# Reading a minibinder interface on a pterin pyrophosphokinase

An arginine projects from a strand of the target, within reach of both helices of a 63-residue minibinder. The target is 2-amino-4-hydroxy-6-hydroxymethyldihydropteridine pyrophosphokinase from a Paracoccaceae bacterium.

Target sequence: MSPKPLPKDVSCLCLIGSNQKWLGLPSKDVVIETLRRFQEKNLYVRSLSRFYKTPAFPAGSGPDFANVAIEILFKGESDSLLEIFHSIEKEMGRKREKRWGERTVDIDLISFGTMVFPDVAVQRSWVNLPLAEQMQKAPDRLIVPHPRMQDRAFVLGPLMDIAPDWCHPVTGQTVRQMFEALPEMDKATLEIL

Starting binder: MTDEEELEAVLQEMQRVFFRYLDIEEAIEGPGDIELKAELERNFQRFKALHRRMVELKRRIAQ

Predicted starting complex, target first:
């Protein structure tokens, strides 16, 4: 019997976005501060996209976002990583002037290695969800890979900078293929900051 | 320098370049900051190169 292999780093793709000021900082600087906190929490960034300005979805629903995609290499379980993300979001969301619970930054787990959570059937149902239903329905639990990435320029655009060849474990499509399939109008909303 | 020593140096440099990237991003105030944007792009490409070297060194050490 072979000895159990040592734990390996898991490649995790994440999206960090903000469309709100925090302590007087514009949304880009909120994302920058969030990234500094990753390093404080021993989440070492190994790839970093350019920063993008993207419109809120649906159109007119709020201020533009500053978004960045990153890769981290993580030793541990996805639940442990999500706990760290939640801790950072809480640190960034606490203000004297605001009610507790409102966040100024979103840290979204896009992928955790080749993990499909909760399972292929559930993941596929979200991938195949018609757009009208996507606007009416939100997941009530963690879905990995991100359940709507194939339709979102603000996810796929930054990912093109760091992981164009990443392959969706359910659909087999790469980031490049998903991005190229987006309507040209959606791609045109991306602006490098 | 051994591969392990080089990997340590690469990881340290990646951290320095990452924080420099964030500092440059924070300093840019608009499209007129042409020299800062050029430095940002060089820093971005530097980080990608360090990432590729890190991957190669980890592969060699695991052999």

Every structure and binding verdict here comes from computation, not experiment. Each candidate is compared with the baseline, the best design so far, which changes only when a candidate outranks it. Substituted residues belong to the binder, and the partners they contact belong to the target.

## Candidate 1

Problem: Lys37 grazes target Leu193, while Phe44 lies against Ser49, Arg50 and Asp161. What does Lys37Glu/Phe44Ile do?

Solution: Predicted affinity decreases sharply, and no reliable pose emerges. Isoleucine may cover too little surface, or glutamate may repel the target's terminal carboxylate.

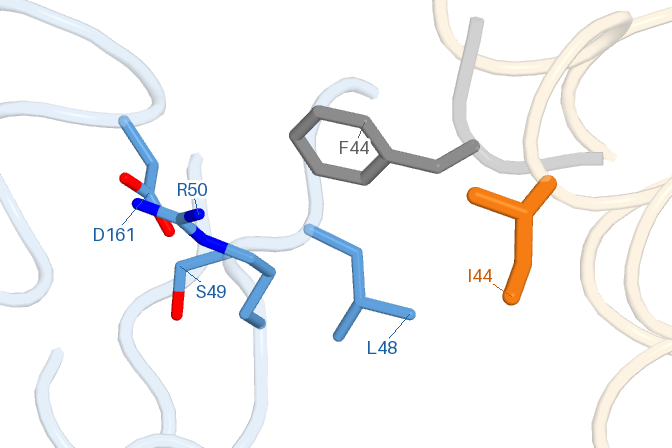
Phe44Ile near target Ser49, Arg50 and Asp161, with the old side chain gray, the new orange and the target blue. Throughout, dashed lines are the polar contacts of just the one model drawn; the text goes by what most predictions agree on, which may be fewer bonds.

## Candidate 2

Problem: Phe18 contacts target Leu35, Gln39, Val45 and Leu48; Gln45 brushes Arg50. How does Phe18Glu/Gln45Glu fare?

Solution: It ranks far lower, without a dependable pose. Burying a charge in a largely hydrophobic patch is the likely cost.

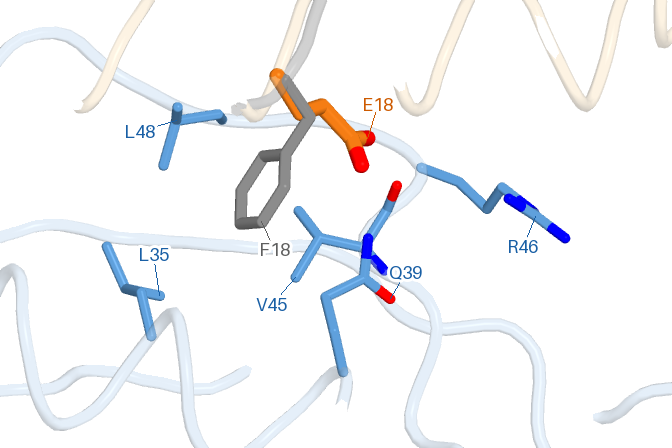
Phe18Glu, overlaid on the earlier pose, near target Leu35, Val45 and Leu48.

## Candidate 3

Problem: Leu11 and Gln15 make only glancing contacts. Glu25 salt-bridges target Lys28, and Met54 touches Arg46 and Leu73. What follows from Leu11Tyr/Gln15Gly/Glu25Tyr/Met54Gln?

Solution: It is predicted to bind worse. Tyr25 reaches target Leu193, and Tyr11 and Gln54 meet Tyr44, but the salt bridge and Leu73 contact disappear. Glycine may also destabilize the helix.

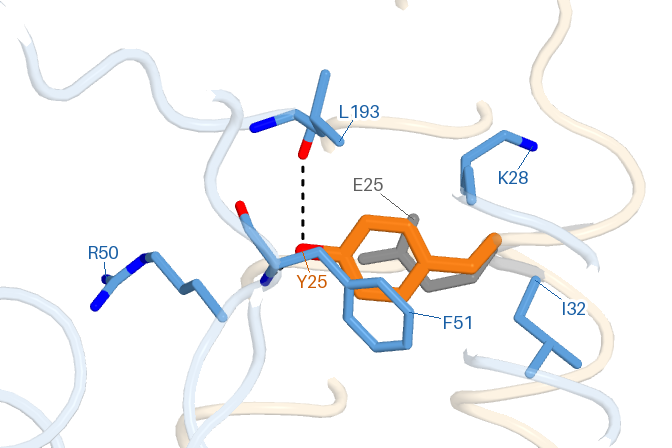
Glu25Tyr among target Lys28, Ile32, Phe51 and Leu193.

## Candidate 4

Problem: Phe18 and Leu22 share target Leu35, with Leu22 also touching Ile32 and Arg36. What about Phe18Trp/Leu22Trp?

Solution: Predicted binding is much weaker, with no trustworthy pose. Two tryptophans probably overfill the space.

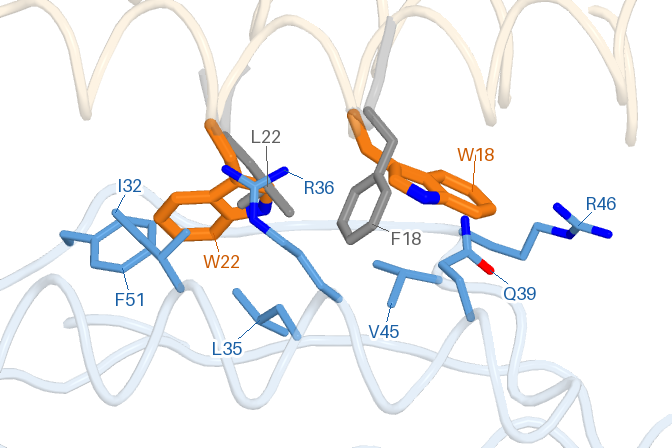
Phe18Trp/Leu22Trp, overlaid on the earlier pose, near target Ile32, Leu35 and Val45.

## Candidate 5

Problem: Glu25 pairs with target Lys28 and rests on Ile32 and Phe51; Lys37 skims Leu193. How does Glu25Gln/Lys37Arg compare?

Solution: Predicted affinity increases, making this the baseline. Both new side chains hydrogen-bond to the backbone of target Leu193, which plausibly outweighs the lost salt bridge.

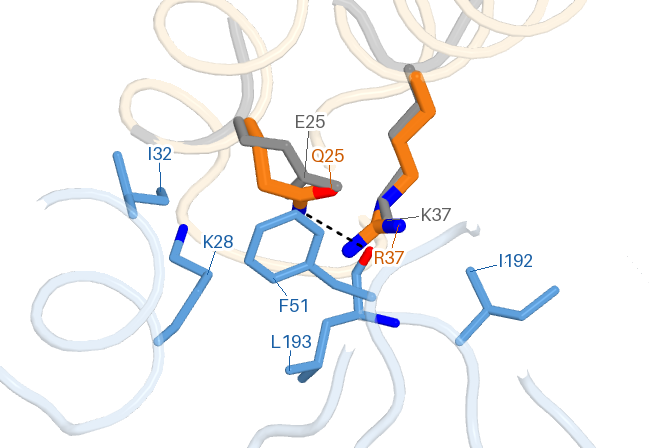
Glu25Gln/Lys37Arg beside target Lys28, Phe51 and Leu193.

## Candidate 6

Problem: Gln25 hydrogen-bonds to target Leu193, and Met54 covers Arg46 and Leu73. What does Gln25Glu/Met54Ile do?

Solution: It is predicted to bind far more weakly. Glu25 regains the salt bridge but loses the Leu193 bond, for which it lacks a donor. Ile54 shifts to target Tyr44, so either substitution could be responsible.

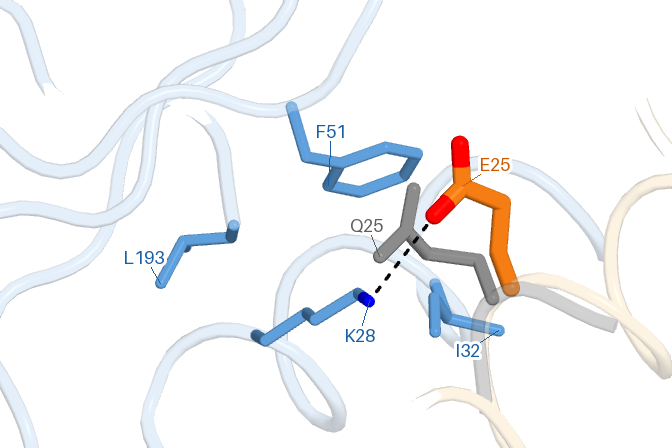
Gln25Glu between target Lys28 and Leu193.

## Candidate 7

Problem: Leu11 grazes target Arg46, Tyr21 hydrogen-bonds to Ser49's backbone, and Gln25 and Ile28 make backbone hydrogen bonds with target Lys28. Where does Leu11Phe/Tyr21Trp/Gln25Asn/Ile28Val rank?

Solution: It ranks lower. Phe11 settles against Arg46, but Trp21 loses the Ser49 bond and Val28 the Lys28 bond. Asn25 seems too short to reach target Ile32 and Leu193.

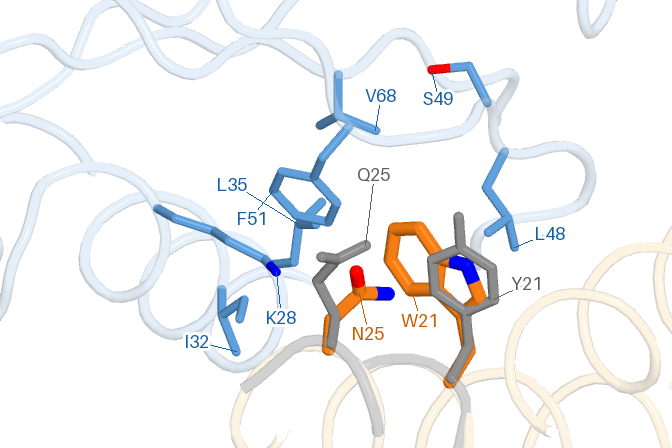
Tyr21Trp/Gln25Asn near target Lys28, Leu48, Ser49 and Phe51.

## Candidate 8

Problem: Gln15 touches target Tyr44, Gln25 bonds to Leu193, Glu26 salt-bridges Arg36, and Phe44 covers Arg50. What follows from Gln15Asn/Gln25Lys/Glu26Lys/Phe44Tyr?

Solution: Predicted affinity decreases steeply, leaving no credible pose. The lysines may be repelled by target Lys28 and Arg36.

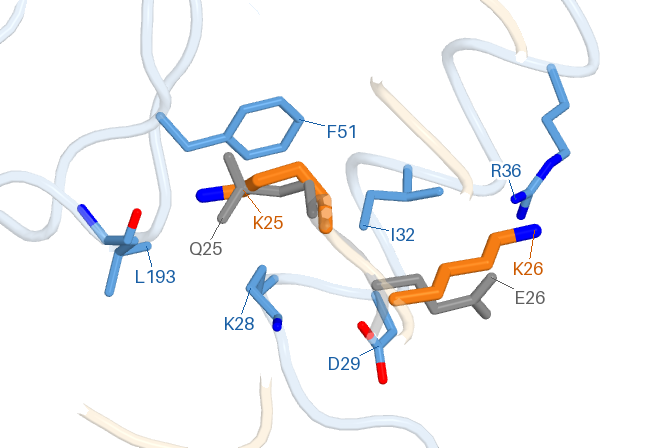
Gln25Lys/Glu26Lys, overlaid on the earlier pose, near target Lys28, Asp29 and Arg36.

## Candidate 9

Problem: Met14 touches target Arg46, Gln15 touches Tyr44, Phe18 fills the Leu35 patch, and Phe19 meets Arg36 and Gln39. How does Met14Gln/Gln15Glu/Phe18Ile/Phe19Gln fare?

Solution: It is predicted to bind much worse, and the pose moves. Ile18 keeps only target Leu48, while Gln14 and Gln19 scarcely make contact. Reduced hydrophobic coverage probably loosens the helix.

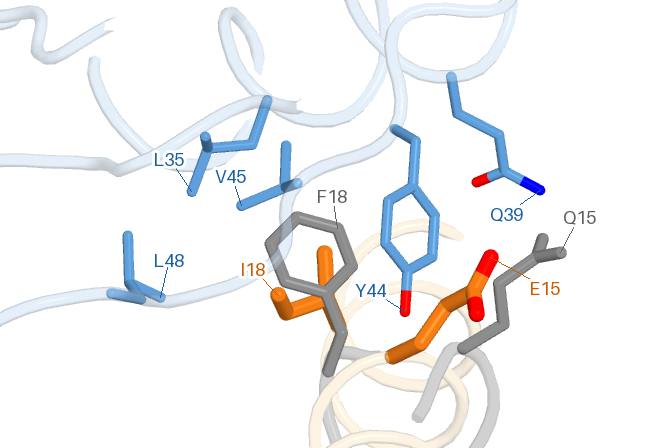
Gln15Glu/Phe18Ile near target Leu35, Tyr44 and Leu48.

## Candidate 10

Problem: Met14 and Gln15 rest on target Arg46 and Tyr44, respectively. Glu26 pairs with Arg36 close to Asp29, and Ile28 bonds to target Lys28. What about Met14Ser/Gln15Met/Glu26Leu/Ile28Asp?

Solution: It ranks much lower. Leu26 removes a like-charge pairing with Asp29 but also the salt bridge, and Ser14 leaves Arg46. Binder Arg37 loses its Leu193 bond too, so the cost may be shared.

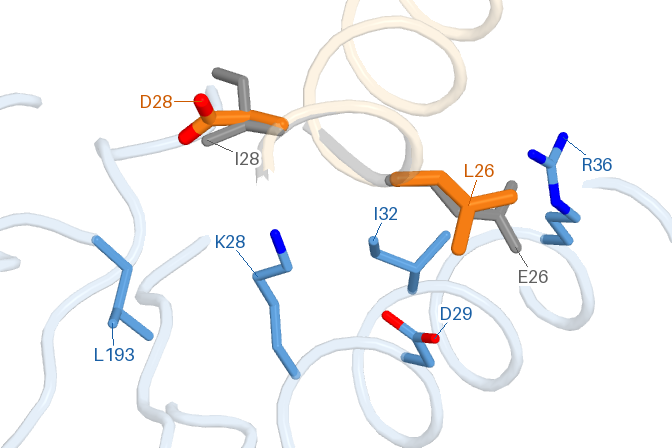
Glu26Leu/Ile28Asp near target Lys28, Asp29 and Arg36.

## Candidate 11

Problem: Met14 lies on target Arg46, and Leu22 sits among Ile32, Leu35 and Phe51. What does Met14Thr/Leu22Phe do?

Solution: Predicted binding weakens greatly, and no convincing pose is found. A ring may crowd position 22, though threonine's shorter reach could also matter.

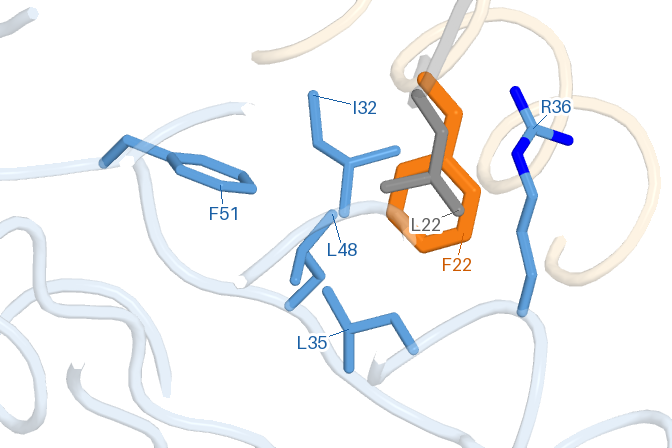
Leu22Phe among target Ile32, Leu35 and Phe51.

## Candidate 12

Problem: Gln25 and Glu26 both touch target Ile32 while engaging Leu193 and Arg36, respectively. How does Gln25Asn/Glu26Asp compare?

Solution: It is predicted to bind far worse. The Arg36 salt bridge survives, but both residues leave Ile32 and the Leu193 bond goes. Length appears to matter even when chemistry is conserved.

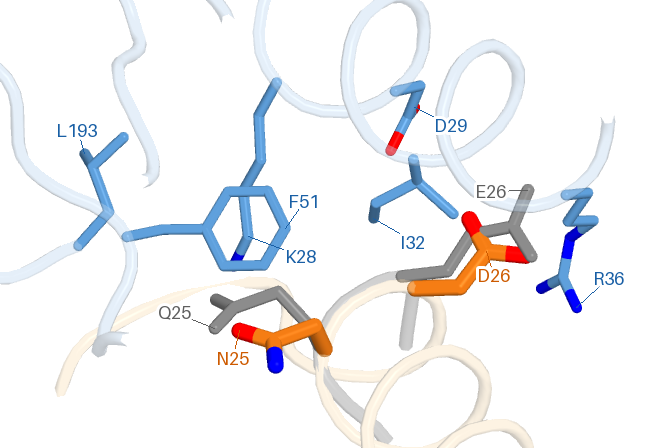
Gln25Asn/Glu26Asp near target Ile32, Arg36 and Leu193.

## Candidate 13

Problem: Leu11 brushes target Arg46, Asp23 salt-bridges Arg36, Phe47 spans Arg46 to Leu48, and Ile61 touches Leu6. What follows from Leu11Tyr/Asp23Leu/Phe47Leu/Ile61Val?

Solution: Predicted affinity decreases. All four replacements make little or no contact, and the lost salt bridge is one plausible cause.

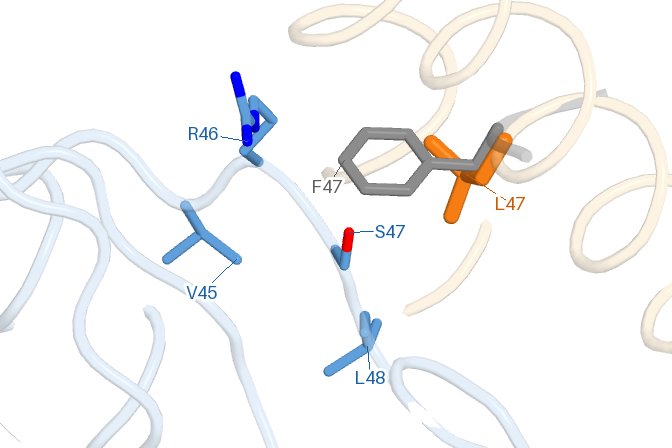
Phe47Leu beside target Arg46, Ser47 and Leu48.

## Candidate 14

Problem: Gln15 touches target Tyr44, Phe19 meets Arg36 and Gln39, Tyr21 contacts Leu48, Ser49 and Phe51, and Phe47 lines the Arg46 strand. Where does Gln15Asn/Phe19Leu/Tyr21Met/Phe47Leu rank?

Solution: It ranks higher and becomes the baseline. Asn15 hydrogen-bonds to target Arg46, which binder Leu11 now also packs against. These gains may help, but Leu19, Met21 and Leu47 all touch less than their predecessors, so contacts explain the result only partly.

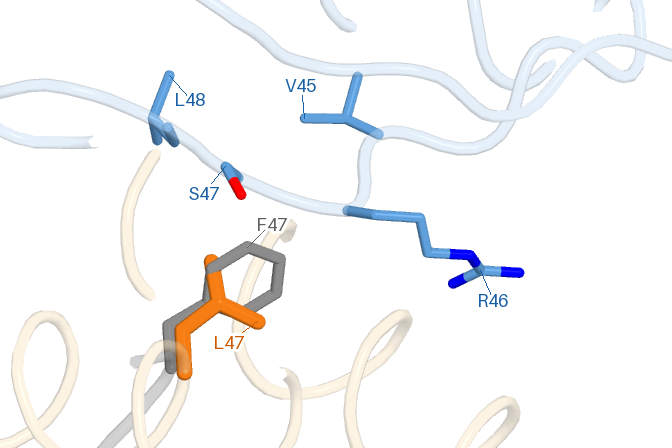
Phe47Leu along the target stretch from Val45 to Leu48.

## Candidate 15

Problem: Asn15 bonds to target Arg46, and Met21 rests on Leu48. How does Asn15Tyr/Met21Trp fare?

Solution: It is predicted to bind much more weakly. Tyr15 trades the Arg46 bond for target Tyr44, and Trp21 adds Leu35 and Phe51. Binder Gln25 and Ile28 each lose a hydrogen bond, suggesting that the bulk displaces the helix end.

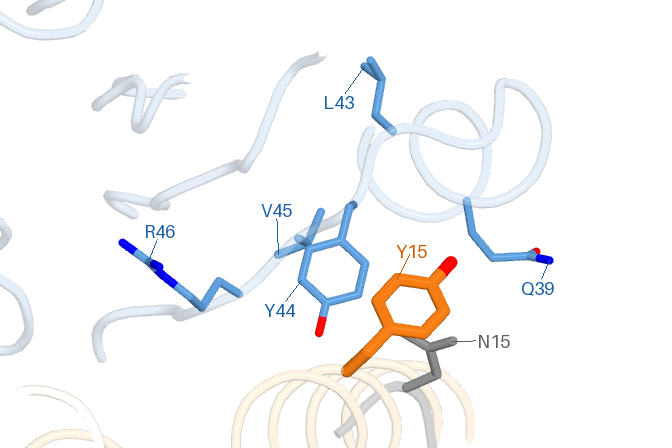
Asn15Tyr near target Tyr44 and Arg46.

## Candidate 16

Problem: Phe18 covers target Leu35, Val45 and Leu48, while Leu22 touches Leu35 and Arg36. What does Phe18Val/Leu22Ala do?

Solution: It ranks lower. Val18 leaves Leu35, Ala22 only skims its neighbors, and binder Glu41 loses its salt bridge to target Arg50. The smaller side chains probably underfill the patch.

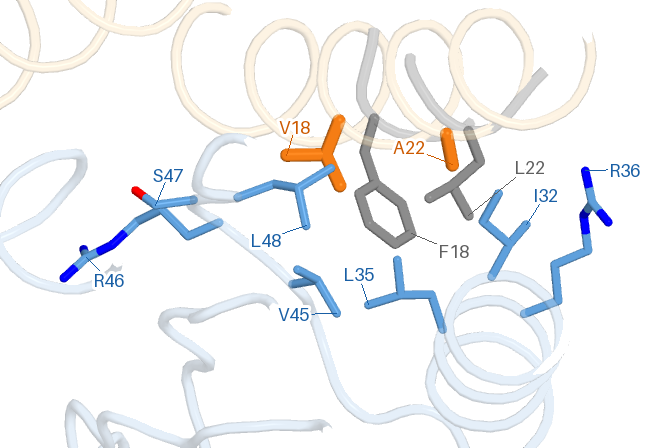
Phe18Val/Leu22Ala near target Leu35, Val45 and Leu48.

## The resulting design

Candidate 14 is best overall, carrying Glu25Gln/Lys37Arg plus Gln15Asn/Phe19Leu/Tyr21Met/Phe47Leu. It ranks far higher than the start, with a confidently predicted interface.

Final binder: MTDEEELEAVLQEMNRVFLRMLDIQEAIEGPGDIELRAELERNFQRLKALHRRMVELKRRIAQ

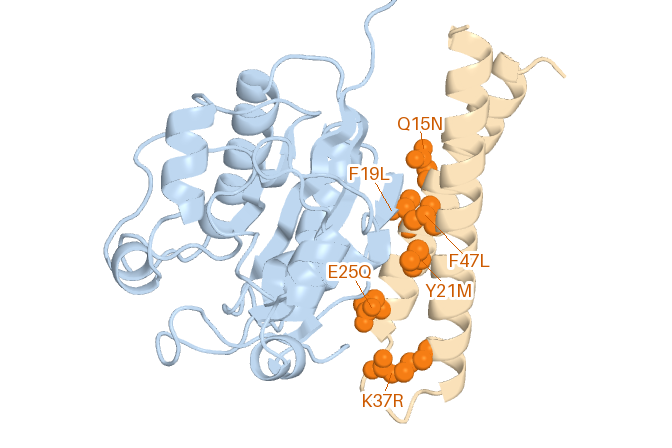
The final complex, with the target pale blue, the binder pale orange and side chains that differ from the start as orange spheres.

## What this target wants

No substitution is tested alone, so these preferences are inferences. The predictions favor a closely fitted hydrophobic center: binder Phe18 and Leu22 over target Leu35 and its neighbors, and binder Phe44 over Ser49, Arg50 and Asp161. Target Arg46 is surrounded by binder Leu11, Met14, His51 and Met54, with a hydrogen bond from Asn15. Binder positions 19, 21 and 47 tolerate non-aromatic hydrophobic residues.

At the edge, the predictions favor long hydrogen-bond donors, binder Gln25 and Arg37, reaching target Leu193. They also favor keeping binder Asp23 and Glu26 opposite Arg36, and Glu41 opposite Arg50. They disfavor charge at binder position 18, larger or smaller side chains at 18 and 22, tryptophan at 21, and lysines or shortened side chains at 25 and 26.